Side-chain swaps in a nanobody against an MmcQ/YjbR family protein

The starting design is a nanobody modelled with all three CDR loops against its target, an MmcQ/YjbR family DNA-binding protein from an Acidimicrobiales bacterium. Every structure and binding effect described here comes from computation, and none from measurement.

Target sequence: MLNKLRSVVLSLPGVEERVSHHAPSFYVRSKSFCRFHDVEFGSDDRVALWCRAPSGAAAELSTAEPERFFQPTPSASGVFADWLGVYLDTVGSDAPDWKELGAMLEEAYRLVAPKRLAAELDQR

Starting nanobody: EVQLVESGGGLVQAGGSLGLSCSASGLLGIFIFFGWYRQAPGKQREFVARIRRTGKAKYADTVKGRFTISRDNAKNTVYLQMNSLKPEDTAVYYCSSYHIMLGRYWGQGTLVTVSS

Structure prediction before any mutation:
């Protein structure tokens, strides 16, 4: 999963990977837009990505399809507010749709990327 | 902007069938899902069916086995085949979509009347 995520987001202009809060995170010009989460929570051992999303999207998508989408818990400082969680360990008819996820990750990138770098993406 | 246009509503007798369609226009791209909701007079809008880009569908319990949702991704069109219709299915049926960039959109609705 992580290598698939890397193949998608590292192809975007100016993206760098760093470790942040104990997880692989992806940045453009010092702003993060995506992170990989392989974290155990009690008896639940889920693999997911978190990405920036338009205001309200995480709540609406997680309500409509909770088996695929969730809302990451914001920190006390509001970090990860307006982020969308997407499960990557789903199987069968719920398996990750990487065409859809690639488009979501491009939108997450556009929310934080400088206009000049986002314009390079439009020229591809 | 996305626009959704429903068609296929009308009057049908109980036990009959009716097909609805909904076409998206405007800023196209990836729609995470399309769906159908309905609202009877004096009631809240309720979920009927939803279909993902992959074709996986979900139905309200009240319509399972009678209604079938489908979508044509190339045409950005969603369909609702309604069989074994009951007077309780009488409602305005609304098409809905979730555009990956722009969020949720609603059609203006199409009236389905099922007479006994």
């Amino acid at each position: 999963m992580l290598n698939k995520l890397r193949s998608v987001v590292l192809s975007l202009p100016g993206v760098e990977e760093r470790v942040s809060h104990h997880a692989p995170s992806f940045y453009v010009r010092s702003k993060s837009f995506c992170r990989f989460h392989d974290v155990e929570f009690g008896s639940d051992d889920r693999v997911a990505l978190w990405c920036r999303a338009p205001s309200g999207a995480a709540a609406e998508l997680s309500t409509a399809e909770p088996e695929r989408f969730f809302q990451p818990t914001p920190s006390a400082s509001g970090v990860f507010a307006d982020w969308l969680g997407v499960y990557l360990d789903t199987v069968g008819s719920d398996a990750p749709d990487w065409k859809e996820l690639g488009a979501m990750l491009e939108e997450a990138y556009r929310l934080v990327a400088p206009k000049r770098l986002a314009a390079e993406l439009d020229q591809r | 902007e996305v626009q959704l246009v429903e068609s296929g509503g009308g009057l049908v007798q109980a036990g009959g069938s009716l097909g609805l369609s909904c076409s998206a226009s405007g800023l196209l791209g990836i729609f995470i899902f399309f769906g159908w909701y309905r609202q009877a007079p004096g009631k809240q809008r309720e979920f009927v069916a939803r279909i993902r880009r992959t074709g996986k569908a979900k139905y309200a319990d009240t319509v399972k086995g009678r209604f079938t949702i489908s979508r044509d991704n190339a045409k950005n069109t969603v369909y609702l085949q309604m069989n074994s219709l009951k007077p309780e299915d009488t409602a305005v049926y609304y098409c809905s979509s979730y555009h990956i960039m722009l969020g949720r959109y609603w059609g203006q609705g199409t009236l389905v009347t099922v007479s006994s």

Numbering runs sequentially along each chain, not by an antibody scheme. The binder's CDR1 and CDR3 lie mainly against helical parts of the target, around Leu61 and Met104. Its CDR2, rich in arginine and lysine, faces acidic target loops carrying Glu65, Glu67, Asp94 and Asp97. Each round makes a swap in the current lead, which at first is the starting design.

The first swap is Y98W, in CDR3, and it seems from the prediction that this variant binds less strongly than the current lead. Tyr98 rests against the target's Glu60 and Leu61. Tryptophan keeps both and also reaches Ala57, so the contacts do not explain the decline. The tyrosine stays.

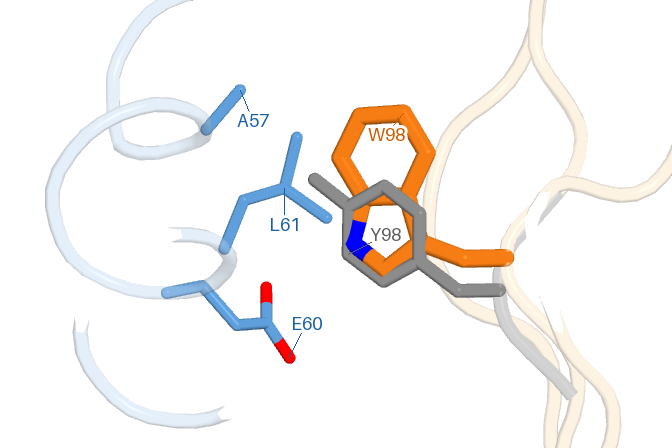
Y98W beside target Ala57, Glu60 and Leu61, with the old side chain gray, the new one orange and target residues blue, as in all the close-ups. Only one of the repeated predictions is pictured each time, with dashes for its possible hydrogen bonds; the text goes by what most predictions agree on, which may be fewer bonds.

In the R50L variant, predicted recognition of the target is improved. Arg50, in CDR2, forms a salt bridge with target Glu65 and a hydrogen bond to the backbone of Ala64. Leucine simply leans on Glu65, while binder Lys58 takes over the backbone bond and Tyr98 reaches Ala57. Although binder Ile30 and Arg104 lose some packing, the shorter side chain may let its neighbours settle better overall. This variant becomes the current lead.

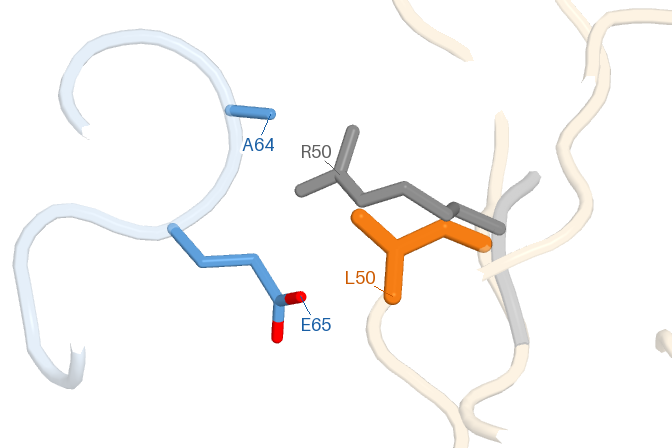
R50L with target Ala64 and Glu65.

If I100L goes ahead, the current lead is expected to be matched as a binder. Ile100, in CDR3, touches Ala103 and Met104 on a target helix, and leucine adds Glu107. Rearranging an aliphatic side chain of the same size apparently changes little, and the swap is not kept.

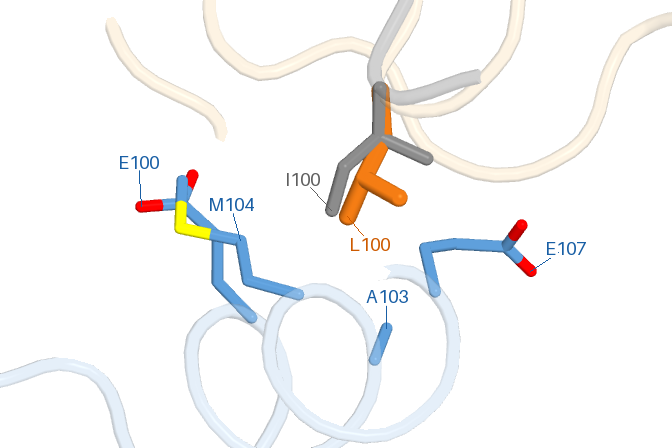
I100L with target Glu100, Ala103, Met104 and Glu107.

The R104E variant should, by the model, bind far less tightly than the lead. Binder Arg104, in CDR3, forms a salt bridge with target Glu60. Glutamate replaces that attraction with neighbouring negative charges, and their repulsion is the likely cause. Arginine remains.

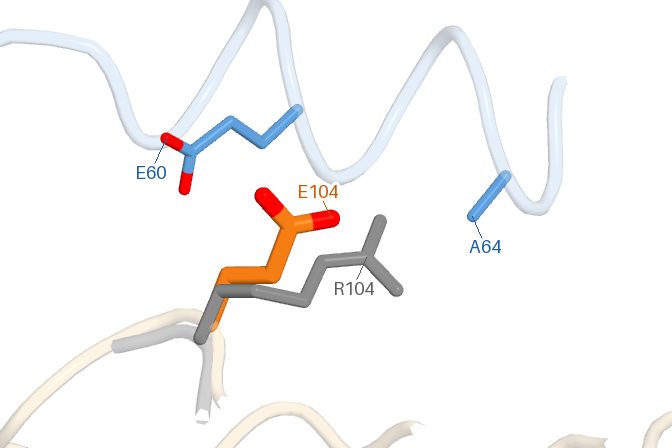
R104E with target Glu60 and Ala64.

With I100W, computed affinity rises above that of the lead. Isoleucine touches only the target's Ala103 and Met104. Tryptophan gives up Ala103 but reaches Cys51, Ala53, Pro54, Leu61, Leu84 and Glu107, keeps Met104 and hydrogen-bonds to its backbone. Nearby, binder Met101 gains target Pro54 and Leu111. The indole appears to fill a largely hydrophobic pocket between helices and strands that neither isoleucine nor leucine can span. The current lead now carries R50L+I100W.

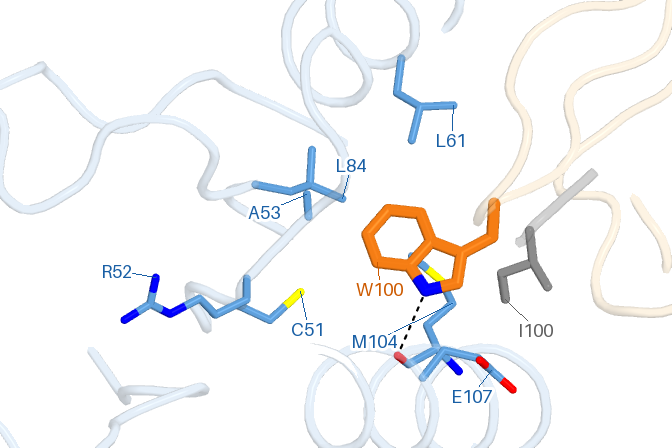
I100W with target Cys51, Arg52, Ala53, Leu61, Leu84, Met104 and Glu107.

Carrying R52Q, the binder is predicted to be severely impaired. Its Arg52, in CDR2, forms salt bridges with target Glu65, Glu67 and Asp94, despite lying close to the positive Arg68. Glutamine hydrogen-bonds to Glu65, but a neutral amide is probably a poor substitute for a charge in so acidic a cluster. The swap is dropped.

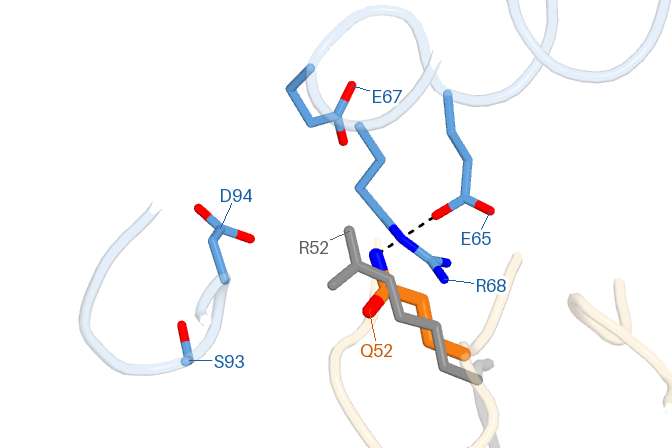
R52Q with target Glu65, Glu67, Arg68, Ser93 and Asp94.

It seems that R53Y, as modelled, binds much less strongly than the lead. Binder Arg53 lies along target Asp97, Lys99 and Glu100 and forms a salt bridge with Asp97. Tyrosine touches only Glu100, and binder Ile32 loses its own contact with that residue. The lost charge pair and lost packing could both contribute, and Arg53 is retained.

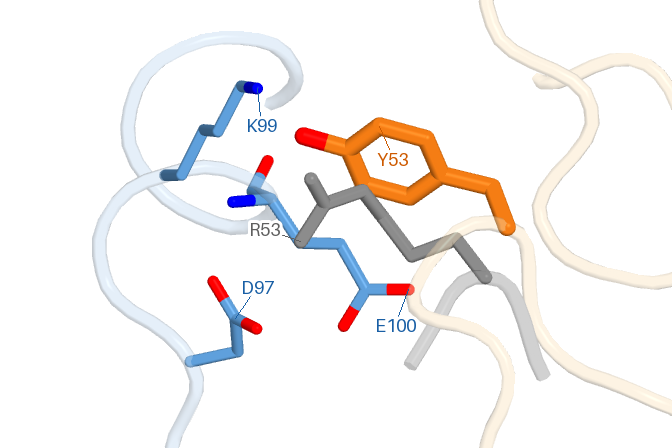
R53Y with target Asp97, Lys99 and Glu100.

In the K58N variant, computed recognition is about equal to the lead's. Lys58, in CDR2, hydrogen-bonds to the backbone of target Ala64 and forms a salt bridge with Glu67. Asparagine trades these for a hydrogen bond to Glu67, suggesting that a polar group can serve here without a charge. The lead keeps its lysine.

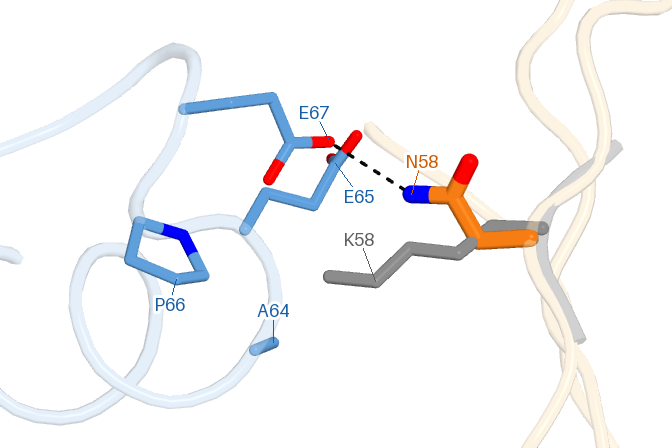
K58N with target Ala64, Glu65, Pro66 and Glu67.

If R52K is made, the current lead is predicted to be by far the better binder. Lysine preserves the salt bridges to target Glu65 and Asp94 but loses the one to Glu67, and it still sits near Arg68. Charge alone therefore looks insufficient. Arginine's broad guanidinium group can engage carboxylates in several directions, which lysine's compact amino group does less well. Arginine stays.

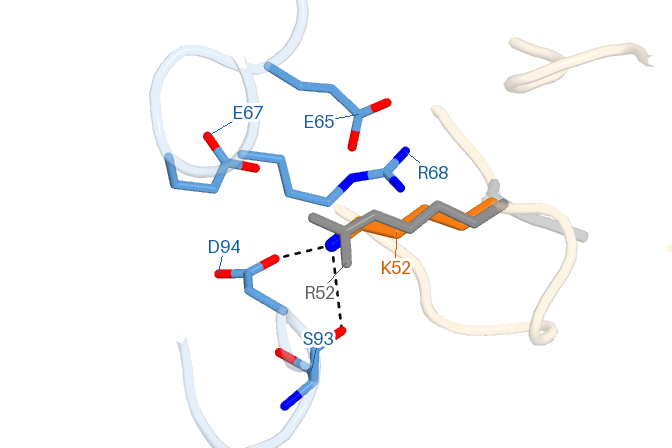
R52K with target Glu65, Glu67, Arg68, Ser93 and Asp94.

The I32V variant is expected to bind far less tightly than the lead. Ile32, in CDR1, nestles among the target's Leu61, Phe69, Glu100 and Met104. Valine, just one carbon smaller, holds Leu61 and Phe69 but falls short of the other two. A snug hydrophobic fit probably becomes a gap, and the swap is set aside.

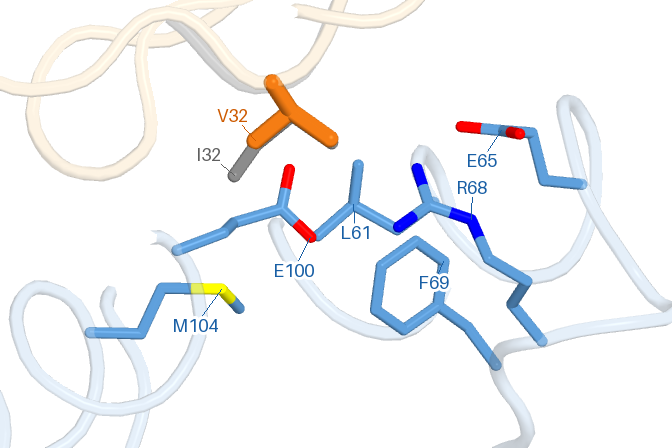
I32V with target Leu61, Glu65, Arg68, Phe69, Glu100 and Met104.

With R52M, predicted affinity sinks far below the lead's. The variant cannot be placed on the target with confidence, so its contacts are unknown. Methionine is long but uncharged, and cannot reproduce arginine's salt bridges to target Glu65, Glu67 and Asp94. Together with glutamine and lysine, it suggests that both the charge and the shape of arginine matter. The lead is unchanged.

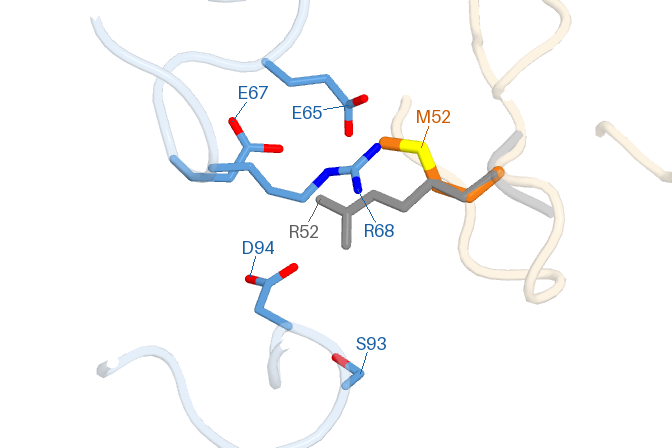
R52M, laid onto the earlier design's pose, with target Glu65, Glu67, Arg68, Ser93 and Asp94.

Carrying I30W, the binder is impaired in computed binding. Ile30, in CDR1, touches target Ala103, and tryptophan extends to Lys99 and Glu100 as well. However, binder Arg53 loses its contact with Glu100, and Thr54 its contact with Asp97. The large ring may gain its surface at the expense of CDR2, and it is not adopted.

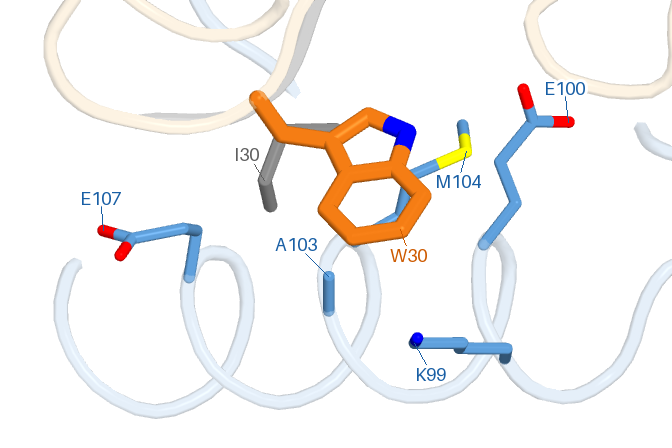
I30W with target Lys99, Glu100, Ala103, Met104 and Glu107.

The prediction for F33M is that it binds less strongly than the lead. Phe33, in CDR1, covers the small target residue Ala64. Methionine touches both Ala64 and Glu65, but binder Arg53 loses packing against Asp97 and Glu100. A flexible chain may support this part of the interface less well than a rigid nonpolar ring. Phenylalanine is kept.

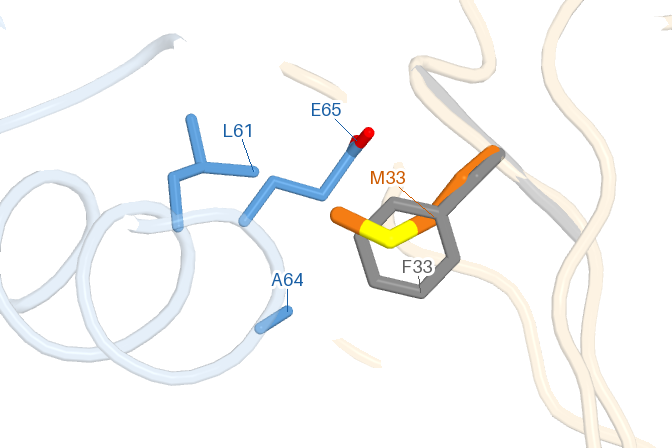
F33M with target Leu61, Ala64 and Glu65.

In the F33Y variant, predicted recognition is far poorer than in the lead. Both rings touch target Ala64, so the contacts offer no explanation. One possibility is that the added hydroxyl finds neither room nor a hydrogen-bonding partner. This swap is also left behind.

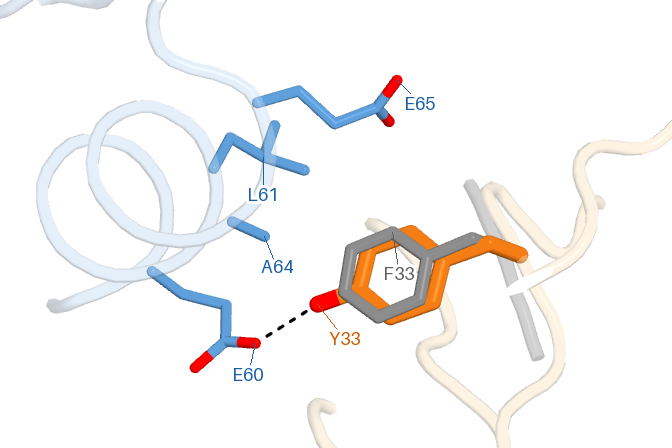
F33Y with target Glu60, Leu61, Ala64 and Glu65.

If T54N goes ahead, the lead is expected to remain the better binder. Thr54, in CDR2, sits against target Asp97. Asparagine instead hydrogen-bonds to the backbone of Ser93, and binder Arg53 also loses packing with Asp97. The new bond apparently does not repay the looser fit there, so threonine stays.

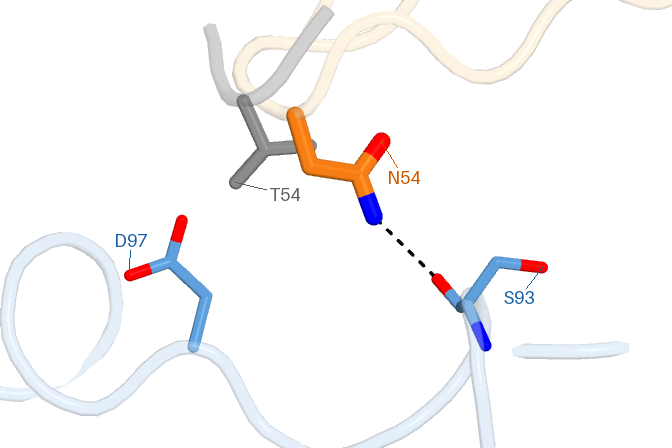
T54N with target Ser93 and Asp97.

The L50F variant should bind far less tightly than the lead, according to the model. Phenylalanine touches target Glu65 just as leucine does, while binder Arg53 loses packing with Asp97. These small differences hardly explain so large a drop, though the ring may be too bulky for a position where leucine also outperforms arginine. Leu50 is retained.

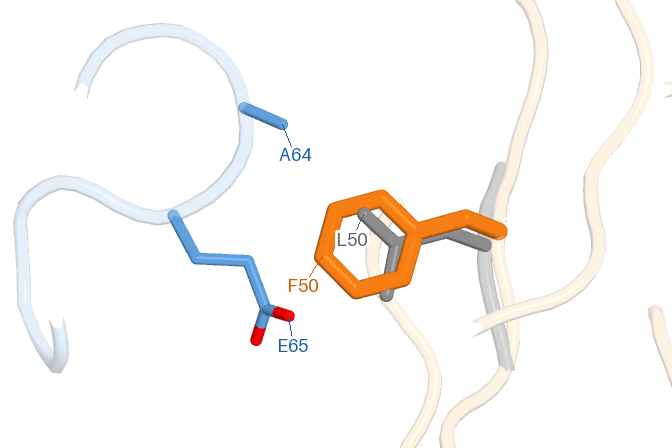
L50F with target Ala64 and Glu65.

With K58F, computed affinity falls far below the lead's. No reliable placement emerges for this variant, so any reason is tentative. Lysine bonds to the target's Ala64 backbone and to Glu67, and asparagine still bonds to Glu67, whereas a phenyl ring can donate no such hydrogen bond. The swap is discarded.

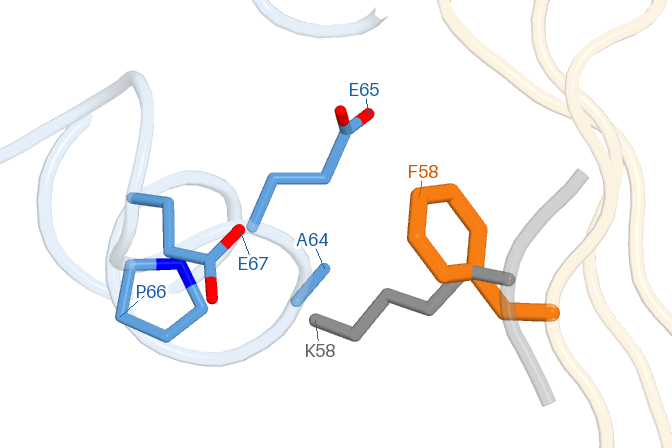
K58F with target Ala64, Glu65, Pro66 and Glu67.

Carrying L50I, the binder is essentially unchanged in predicted binding. Isoleucine meets target Glu65 as leucine does, suggesting that moderate aliphatic size matters more than branching. Binder Arg53 again loses its packing with Asp97, this time without evident cost, so that loss alone is unlikely to explain the poorer variants that share it. The lead keeps leucine.

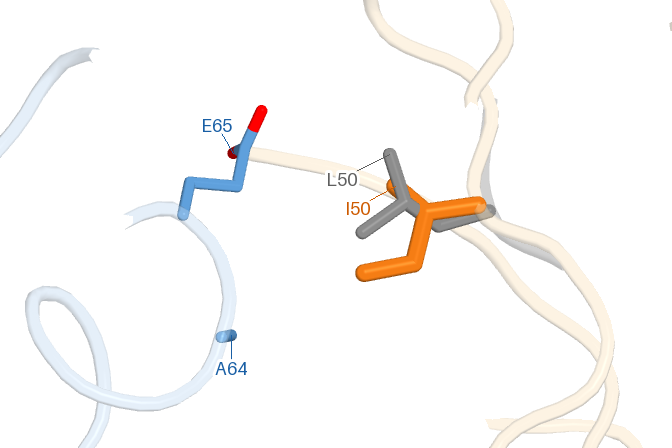
L50I with target Ala64 and Glu65.

It seems from the model that R104S binds about as strongly as the lead. Serine replaces the salt bridge to target Glu60 with a hydrogen bond. The bridge thus looks dispensable, which supports reading the R104E result as repulsion more than lost attraction. Arg104 stays.

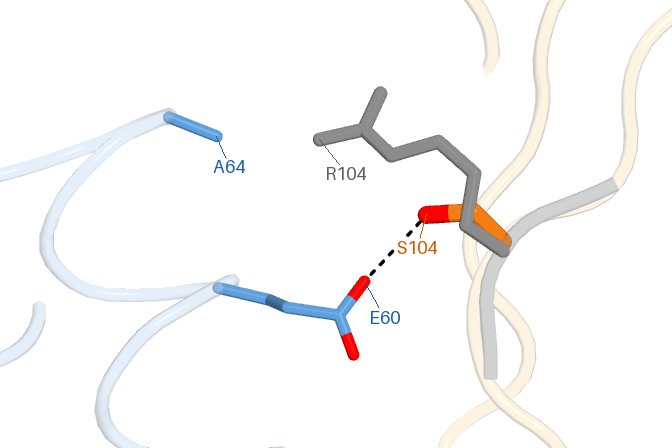
R104S with target Glu60 and Ala64.

The best design overall is R50L+I100W. It is predicted to bind far better than the starting nanobody, and its interface is modelled with confidence.

Final sequence: EVQLVESGGGLVQAGGSLGLSCSASGLLGIFIFFGWYRQAPGKQREFVALIRRTGKAKYADTVKGRFTISRDNAKNTVYLQMNSLKPEDTAVYYCSSYHWMLGRYWGQGTLVTVSS

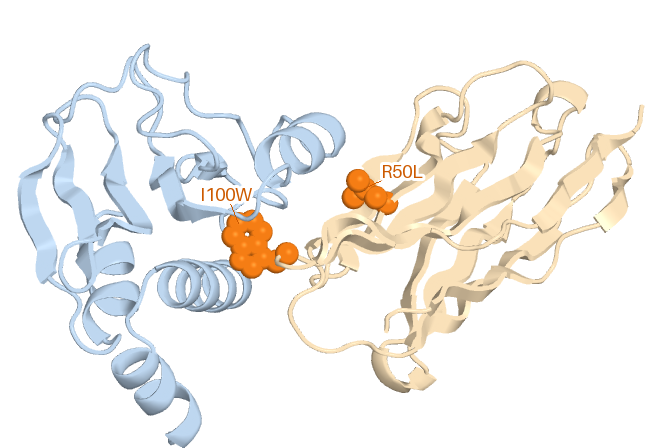
The whole final complex, with the target pale blue, the binder pale orange and the side chains that differ from the start as orange spheres.

For this target, the predictions favor a close hydrophobic fit beside well-placed positive charges. At binder position 100 they favor tryptophan, which fills the pocket around target Leu61, Leu84 and Met104 and bonds to the backbone there. Position 32 needs the full reach of isoleucine, and position 33 prefers phenylalanine over target Ala64. Position 50 does best with a medium aliphatic residue, leucine or isoleucine. Against the acidic loops, the predictions favor arginine at binder position 52, for target Glu65, Glu67 and Asp94, and arginine at 53, for Asp97, with threonine beside it at 54.

Binder positions 58 and 104 are more forgiving, provided they offer a suitable polar partner to target Glu67 and Glu60 respectively: lysine or asparagine at 58, arginine or serine at 104. The predictions disfavor a negative charge facing Glu60, aromatic rings at binder positions 50, 53 and 58, and tryptophan at 30 or 98, where it touches more of the target without benefit. They also warn against assuming that a conservative swap is safe, since I32V, F33Y and R52K each carry a large computed cost.